# Editing an antibody Fv against a DUF1488 domain-containing protein

Target, a DUF1488 domain-containing protein from an Alphaproteobacteria bacterium: MPLTGTGGIGLPNDRRRAIGFWMTNKTRPIEPVRVFVTYEALWQLDPTHPQDVPAAIGIFDANRTKIEAAASKKFDAEGHDEGTYDGRSILIVRSQDIP

Starting Fv, with heavy (H:) and light (L:) chains each numbered sequentially: VH: EVQLVESGGGLVQPGGSLRLSCAASGFTISKYFMHWVRQAPGKGLEWVARIDPGDGDTRYADSVKGRFTISADTSKNTAYLQMNSLRAEDTAVYYCARGLDEFQDSGNFFGYWGQGTLVTVSS VL: DIQMTQSPSSLSASVGDRVTITCRASQDIRVNKKNLLAWYQQKPGKAPKLLIYWADTLQSGVPSRFSGSGSGTDFTLTISSLQPEDFATYYCQQGYYGPLTFGQGTKVEIK

Modelled complex:
Amino acid sequence: MPLTGTGGIGLPNDRRRAIGFWMTNKTRPIEPVRVFVTYEALWQLDPTHPQDVPAAIGIFDANRTKIEAAASKKFDAEGHDEGTYDGRSILIVRSQDIP
Amino acid sequence: EVQLVESGGGLVQPGGSLRLSCAASGFTISKYFMHWVRQAPGKGLEWVARIDPGDGDTRYADSVKGRFTISADTSKNTAYLQMNSLRAEDTAVYYCARGLDEFQDSGNFFGYWGQGTLVTVSS
Amino acid sequence: DIQMTQSPSSLSASVGDRVTITCRASQDIRVNKKNLLAWYQQKPGKAPKLLIYWADTLQSGVPSRFSGSGSGTDFTLTISSLQPEDFATYYCQQGYYGPLTFGQGTKVEIK
């Protein structure tokens, strides 16, 4: 698995409309990757389809393992997305990326 | 060795503006969440705003949204709070605070605080 | 918004007393079984000082007589043997979701 979780908290990022969290690229050199899972992707994981940020945070926490697996699979297949966060590569996880 | 020094407080009339500065030393502000927290005389603590230096994302308390703007200038290692349309209820000591660590997992815990700067809004 | 309610609002105690302050969050503030709760001490005319984060982790340089406990919505700060320098106001604070919020404070006074 090219990306592994850090166990860190997911934090809302309003510019990106996503929950941001760190994962680690374990290939040498070891580097952090900022993962952004979109609010829309999170809301769609709950059958009630909530629309608020507190719900997105709760859904992320409840589905973290699944989201991290999807992120690692996407990274392995496609690499990182364009742009940076704190000078580090980013990866955007959308509804279609989560099985 | 971590220090935060606020400045720019003072007396201002309602509707006025002030810009507060938070000069940082002993660390690079671009690596930490930076916060403003205020305390009205004789009252408790109220979080005001945060900037994420990773991409400039900001969040605000509802009481100041649309009137206050948090920013950072990494070349000066300084955070700012631009306060517009000031009201009497904005009277407080304003503290700047740094998140506890660089990885942002503890970025919403206030590990280091400045001494505060007093803003008085009175007619 | 997550409301943080402290109890009591104030208390009087003597040096050597065991002091307990409670904090209740209006919703669960856990992430991956870790509680996004901090405790601060503030003396008059001074900035707050972080005592405890993650509900039970002591900040570096804080005396071991301070401890935190609780989970989910209910949290406790305990001072096992009150010292003269501990007379202050104490605040809990949730770090789970913005707006970040503090409890209203608990003033610990000399009896």
């Amino acid at each position: 698995m090219p990306l592994t979780g850090t166990g860190g908290i997911g934090l809302p990022n309003d510019r990106r409309r996503a929950i941001g969290f760190w994962m680690t690229n374990k290939t040498r050199p070891i580097e952090p990757v900022r993962v952004f899972v979109t609010y829309e992707a999170l809301w769609q994981l709950d059958p009630t389809h909530p629309q608020d940020v507190p719900a997105a945070i709760g859904i992320f926490d409840a589905n973290r393992t699944k989201i991290e697996a999807a992120a690692s699979k996407k990274f392995d297949a496609e690499g990182h997305d364009e742009g940076t966060y704190d000078g580090r590569s980013i990866l955007i996880v959308r509804s279609q990326d989560i099985p | 060795e971590v220090q935060l020094v606020e400045s720019g407080g003072g007396l201002v009339q309602p509707g006025g503006s002030l810009r507060l500065s938070c000069a940082a030393s002993g660390f690079t502000i671009s690596k930490y969440f930076m916060h403003w927290v205020r305390q009205a005389p004789g009252k408790g603590l109220e979080w005001v705003a945060r900037i994420d230096p990773g991409d400039g994302d900001t969040r605000y308390a509802d009481s100041v949204k649309g009137r206050f703007t948090i920013s950072a200038d990494t070349s000066k290692n300084t955070a700012y709070l631009q306060m517009n349309s000031l009201r009497a209820e904005d009277t407080a000591v304003y503290y700047c605070a740094r998140g506890l660590d660089e990885f942002q997992d503890s970025g919403n815990f206030f590990g280091y605080w400045g001494q505060g700067t007093l803003v008085t809004v009175s007619s | 918004d997550i409301q943080m309610t402290q109890s009591p609002s104030s208390l009087s105690a003597s040096v050597g007393d065991r002091v307990t302050i409670t904090c209740r969050a209006s919703q669960d503030i856990r992430v991956n079984k870790k509680n996004l709760l901090a405790w601060y001490q503030q003396k008059p005319g001074k900035a707050p000082k972080l005592l405890i984060y993650w509900a039970d982790t002591l900040q570096s340089g804080v005396p071991s007589r301070f401890s935190g406990s609780g989970s989910g919505t209910d949290f406790t700060l305990t001072i096992s043997s009150l010292q003269p320098e501990d007379f202050a106001t104490y605040y809990c604070q949730q770090g789970y979701y913005g707006p970040l919020t503090f409890g209203q404070g608990t003033k610990v006074e000399i009896k």

All structures and binding effects described here were predicted by computation, and none was measured.

## Variant 1: H:D55E

H:Asp55, in CDR-H2, formed a salt bridge with target Arg16, hydrogen-bonded to Asn13 and, through backbone, to Arg15, and packed against Tyr85. For binding to the target, H:D55E was predicted to be highly detrimental. The complex could not be modelled reliably. Glutamate keeps the charge but adds a methylene, which probably pushed the carboxylate out of a closely fitted polar network.

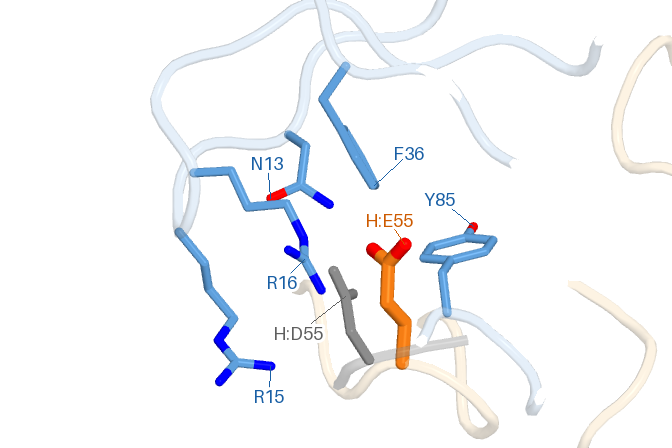
H:D55E laid onto the template's pose near target Asn13, Arg15, Arg16, Phe36 and Tyr85, with the old side chain gray, the new one orange and target residues blue. The close-ups each come from a single predicted structure, whose polar contacts are dashed; the description keeps to bonds found in a majority of the models.

## Variant 2: H:D52N

H:Asp52, also in CDR-H2, lay against target Tyr85 and hydrogen-bonded to it. For the H:D52N variant, expected binding was far weaker than the template's. No trustworthy pose emerged. Asparagine is nearly the same size, so the site probably needed the carboxylate, a strong acceptor for a tyrosine hydroxyl.

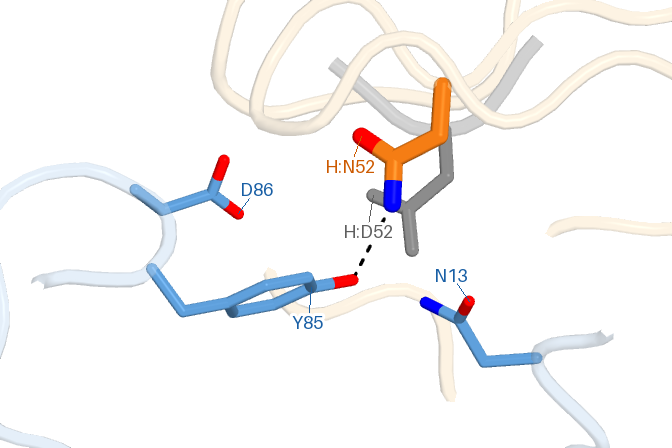
H:D52N with target Asn13, Tyr85 and Asp86.

## Variant 3: H:R59V

H:Arg59 reached from CDR-H2 to form a salt bridge with target Asp14. The H:R59V variant was modelled as a worse binder than the template. Short and uncharged, valine kept no consistent contact with the target, and the missing ion pair was the likely cost.

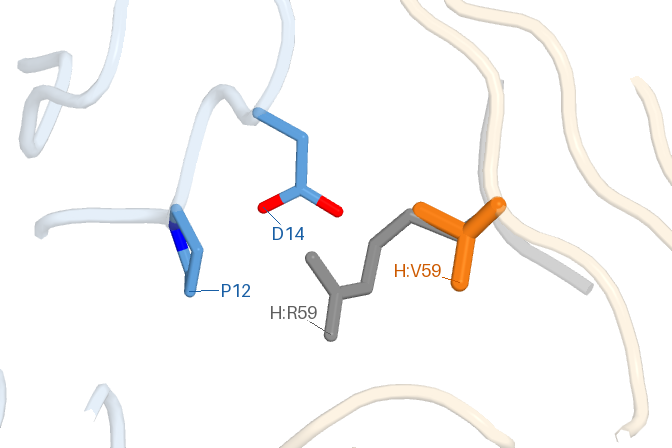
H:R59V with target Pro12 and Asp14.

## Variant 4: H:F103L

H:Phe103, in CDR-H3, made a backbone hydrogen bond to Trp22 on a target strand. H:F103L yielded a binder predicted to grip the target more firmly, and it became the template. Leucine held no persistent contact in this model, and packing was lost between L:Trp54 and target Ile9 and between L:Tyr97 and target Val53. The contacts did not explain the gain.

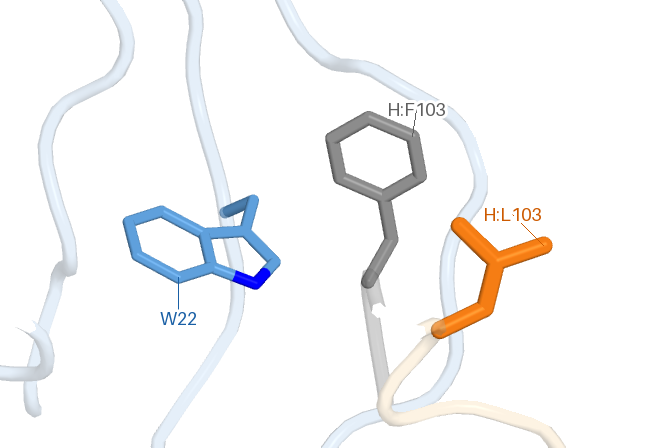
H:F103L with target Trp22.

## Variant 5: L:Y97R

L:Tyr97, in CDR-L3, rested on the target's helical residues Pro54 and Ile57. In the presence of L:Y97R, computed binding appeared greatly diminished. The binder's placement became uncertain. A charged guanidinium group was probably costly to bury against this nonpolar patch.

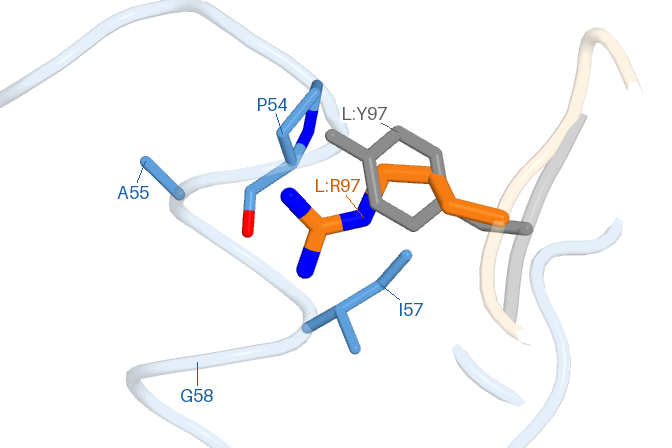
L:Y97R laid onto the template's pose near target Pro54, Ala55, Ile57 and Gly58.

## Variant 6: L:N32D

L:Asn32, in CDR-L1, hydrogen-bonded to the backbone of target Gly7. L:N32D was predicted to be strongly detrimental to binding. The aspartate made a backbone hydrogen bond to target Asp61, but this brought two negative charges close together, and repulsion was the likely problem. Elsewhere, H:Arg50 lost its bond to the backbone of target Pro12, while L:Tyr97 gained packing on target Pro12 and Val53.

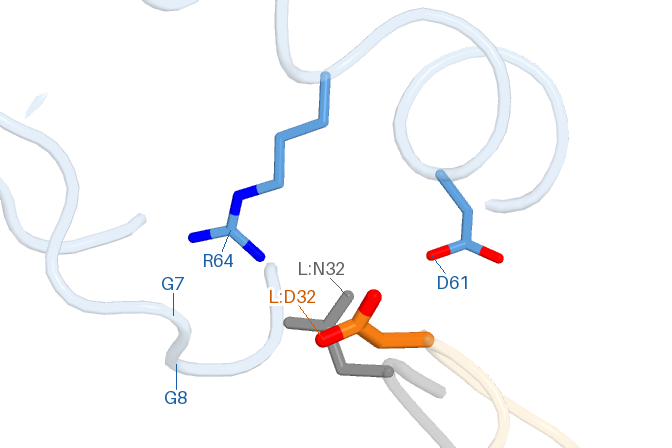
L:N32D with target Gly7, Gly8, Asp61 and Arg64.

## Variant 7: L:L36M

L:Leu36, in CDR-L1, packed against Ile9 on a target loop. For the L:L36M variant, expected binding was on par with the template's, so the edit was not kept. Methionine covered the same isoleucine while a few other contacts shifted. Either nonpolar side chain seemed adequate.

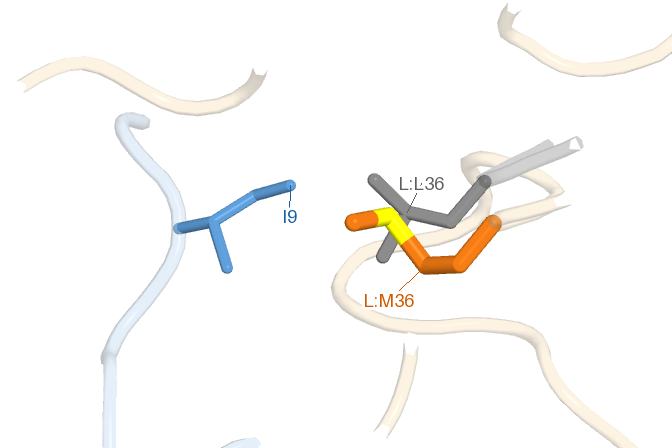
L:L36M with target Ile9.

## Variant 8: L:N32Y

The template still had L:Asn32, bonded to the backbone of target Gly7. The L:N32Y variant was modelled as about as good a binder as the template, and was not adopted. Tyrosine traded the hydrogen bond for packing against target Gly7 and Arg64. This suggested that aspartate had suffered from its charge more than from losing that bond.

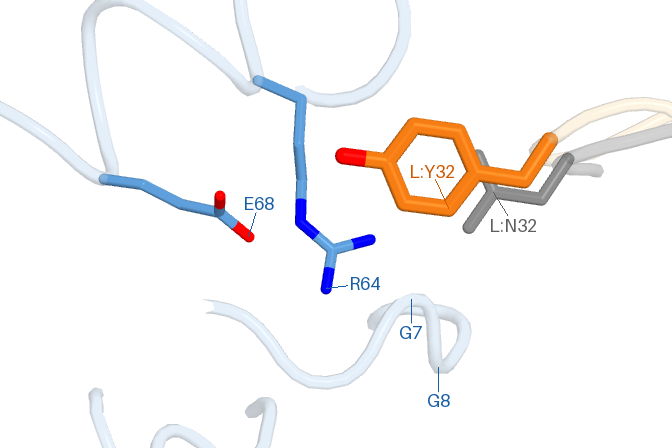
L:N32Y with target Gly7, Gly8, Arg64 and Glu68.

## Variant 9: H:G54A

H:Gly54, in CDR-H2, shared a backbone-to-backbone hydrogen bond with target Asp86. H:G54A gave a firmer predicted grip on the target and was carried forward. Alanine packed against Asp86 in place of that bond. H:Lys31 also gained packing on target Asp86, H:Asp55 a salt bridge with target Arg15, and L:Asn32 a backbone bond to target Asp61, while H:Arg50 lost its bond to target Pro12. The methyl group may have filled a small gap or steadied the loop.

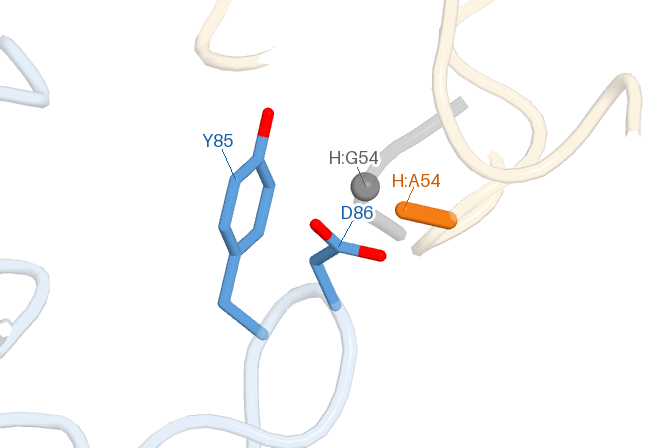
H:G54A with target Tyr85 and Asp86.

## Variant 10: H:Q104R

H:Gln104, in CDR-H3, only grazed target Leu11 and Tyr85. With H:Q104R, computed binding appeared enhanced, and this variant became the template. Arginine hydrogen-bonded to Tyr85 and formed a salt bridge with Asp86. Its length and positive charge probably let an underused position engage this acidic target loop.

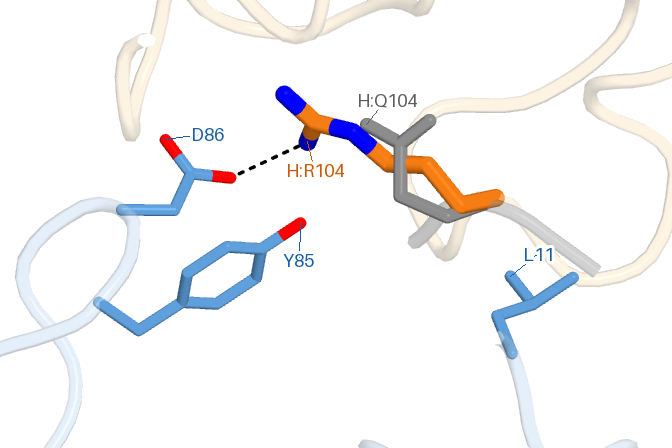
H:Q104R with target Leu11, Tyr85 and Asp86.

## Variant 11: L:V31I

L:Val31, in CDR-L1, sat against target Ile9. For binding, L:V31I was predicted to be roughly neutral, and the template stayed. Isoleucine kept that contact and also reached target Ile57, but the extra nonpolar surface brought no evident benefit.

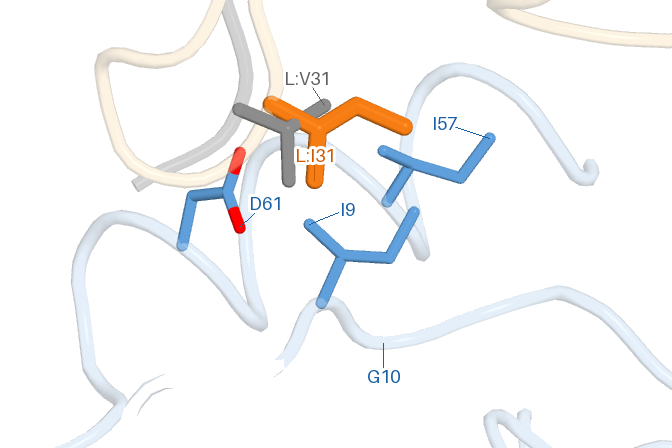
L:V31I with target Ile9, Gly10, Ile57 and Asp61.

## Variant 12: H:F33V

H:Phe33, in CDR-H1, packed against Leu11 on a target strand. For the H:F33V variant, expected binding was weaker than the template's. Valine was apparently too short to hold this hydrophobic contact, and L:Lys34 lost its bond to the backbone of target Gly7. New packing of H:Ala54 and H:Arg104 on target Tyr85 did not compensate.

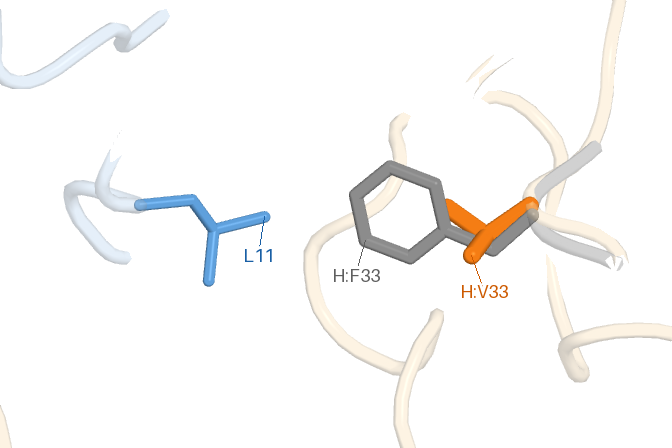
H:F33V with target Leu11.

## Variant 13: H:E102D

H:Glu102, in CDR-H3, had only marginal contact with target Asp86. The H:E102D variant was modelled as a binder comparable to the template, and was set aside. Aspartate was equally peripheral, which probably explained why shortening this acid mattered so little.

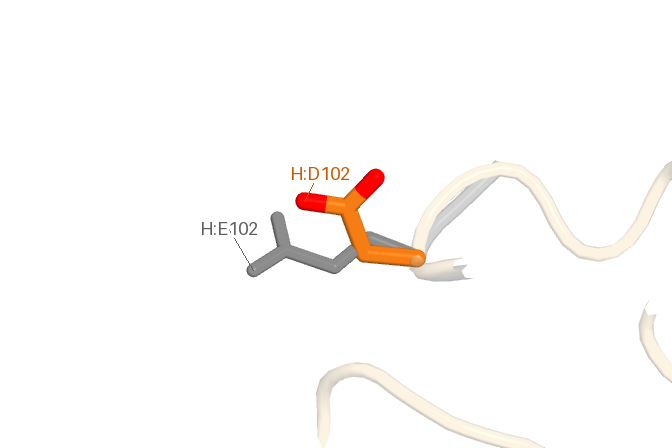
H:E102D, with no target residue near enough to be drawn.

## Variant 14: H:K31T

H:Lys31, in CDR-H1, formed a salt bridge with target Asp86. H:K31T yielded a binder predicted to grip about as firmly as the template, which was retained. Threonine packed against Asp86 instead. The lysine's charge may have been dispensable because H:Arg104 already paired with that aspartate.

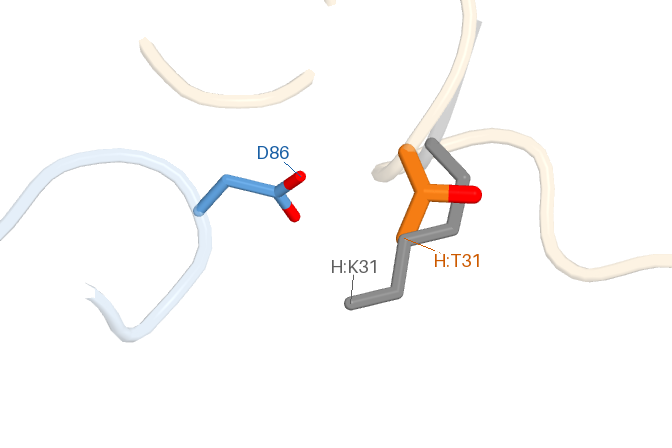
H:K31T with target Asp86.

## Variant 15: L:Y97M

In this template, L:Tyr97 covered target Pro12, Val53, Pro54 and Ile57. In the presence of L:Y97M, computed binding appeared essentially unaffected, and the edit was not taken up. Methionine touched only Pro54. Together with the arginine result, this suggested that an uncharged, largely nonpolar side chain mattered more than the ring itself.

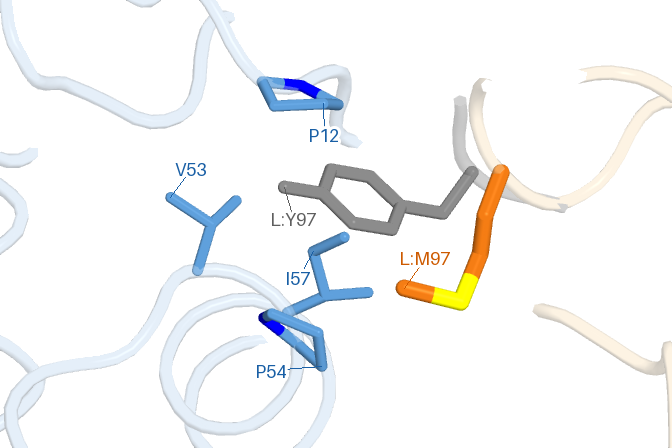
L:Y97M with target Pro12, Val53, Pro54 and Ile57.

## Variant 16: H:D55Q

H:Asp55 still engaged target Asn13, Arg15, Arg16 and Tyr85. H:D55Q was predicted to be severely detrimental to binding. Glutamine kept the Arg15 and Tyr85 contacts and reached the backbone of target Thr84, but it lost Asn13 and made only a hydrogen bond to Arg16. The lost charge may have contributed, though glutamate had fared badly too, pointing to extra length as a shared fault.

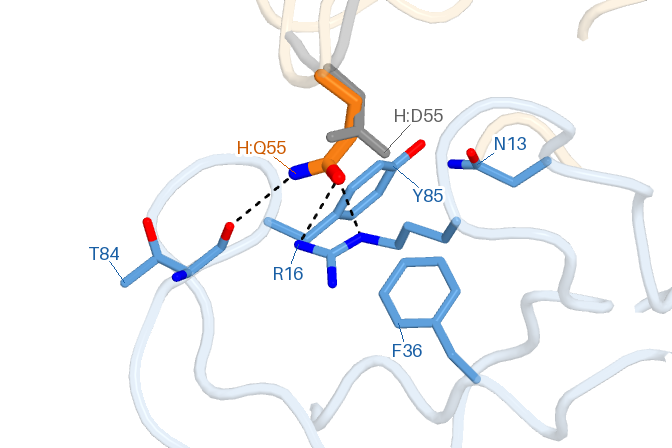
H:D55Q with target Asn13, Arg16, Phe36, Thr84 and Tyr85.

## Variant 17: H:D52L

H:Asp52 retained its hydrogen bond and packing with target Tyr85. For the H:D52L variant, expected binding was much weaker than the template's. No reliable pose was found. Leucine's side chain cannot hydrogen-bond, and like asparagine it lacks the carboxylate this site seemed to need.

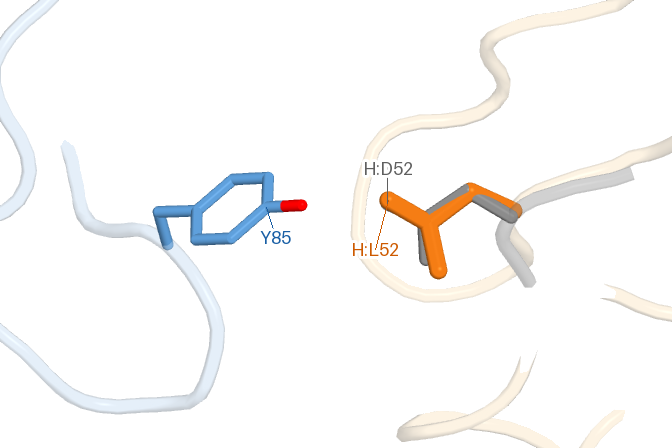
H:D52L with target Tyr85.

## The resulting design

The best design was variant 10, carrying H:G54A+H:F103L+H:Q104R. It was predicted to bind far better than the starting Fv, with a confidently modelled interface in which H:Leu103 packed against target Trp22 and made a backbone hydrogen bond to it.

Final sequence: VH: EVQLVESGGGLVQPGGSLRLSCAASGFTISKYFMHWVRQAPGKGLEWVARIDPADGDTRYADSVKGRFTISADTSKNTAYLQMNSLRAEDTAVYYCARGLDELRDSGNFFGYWGQGTLVTVSS VL: DIQMTQSPSSLSASVGDRVTITCRASQDIRVNKKNLLAWYQQKPGKAPKLLIYWADTLQSGVPSRFSGSGSGTDFTLTISSLQPEDFATYYCQQGYYGPLTFGQGTKVEIK

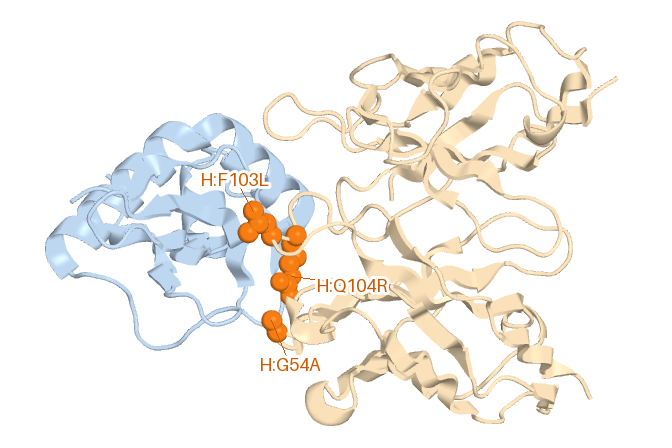
The final complex, with the target pale blue, the binder pale orange and side chains that differ from the start as orange spheres.

## What this target wants from a binder

The predictions favored a precise polar fit from CDR-H2: aspartate at H:52 for target Tyr85, aspartate at H:55 for target Asn13, Arg15 and Arg16, and arginine at H:59 for target Asp14. Alanine at H:54 and arginine at H:104 suited the target's Tyr85–Asp86 loop. H:Asp57 and H:Asp105 bonded to the target's backbone but were never varied.

Among nonpolar contacts, the models preferred phenylalanine over valine at H:33 for target Leu11, and leucine over phenylalanine at H:103 beside target Trp22. The light chain was more permissive, accepting similar hydrophobic residues at L:31 and L:36 against target Ile9, and tyrosine or methionine at L:97.

The predictions argued against lengthening H:Asp55, neutralizing H:Asp52, or cutting H:Phe33 or H:Arg59 down to valine. They also disfavored an acid at L:32 near target Asp61, and a positive charge at L:97 against the target's nonpolar helix.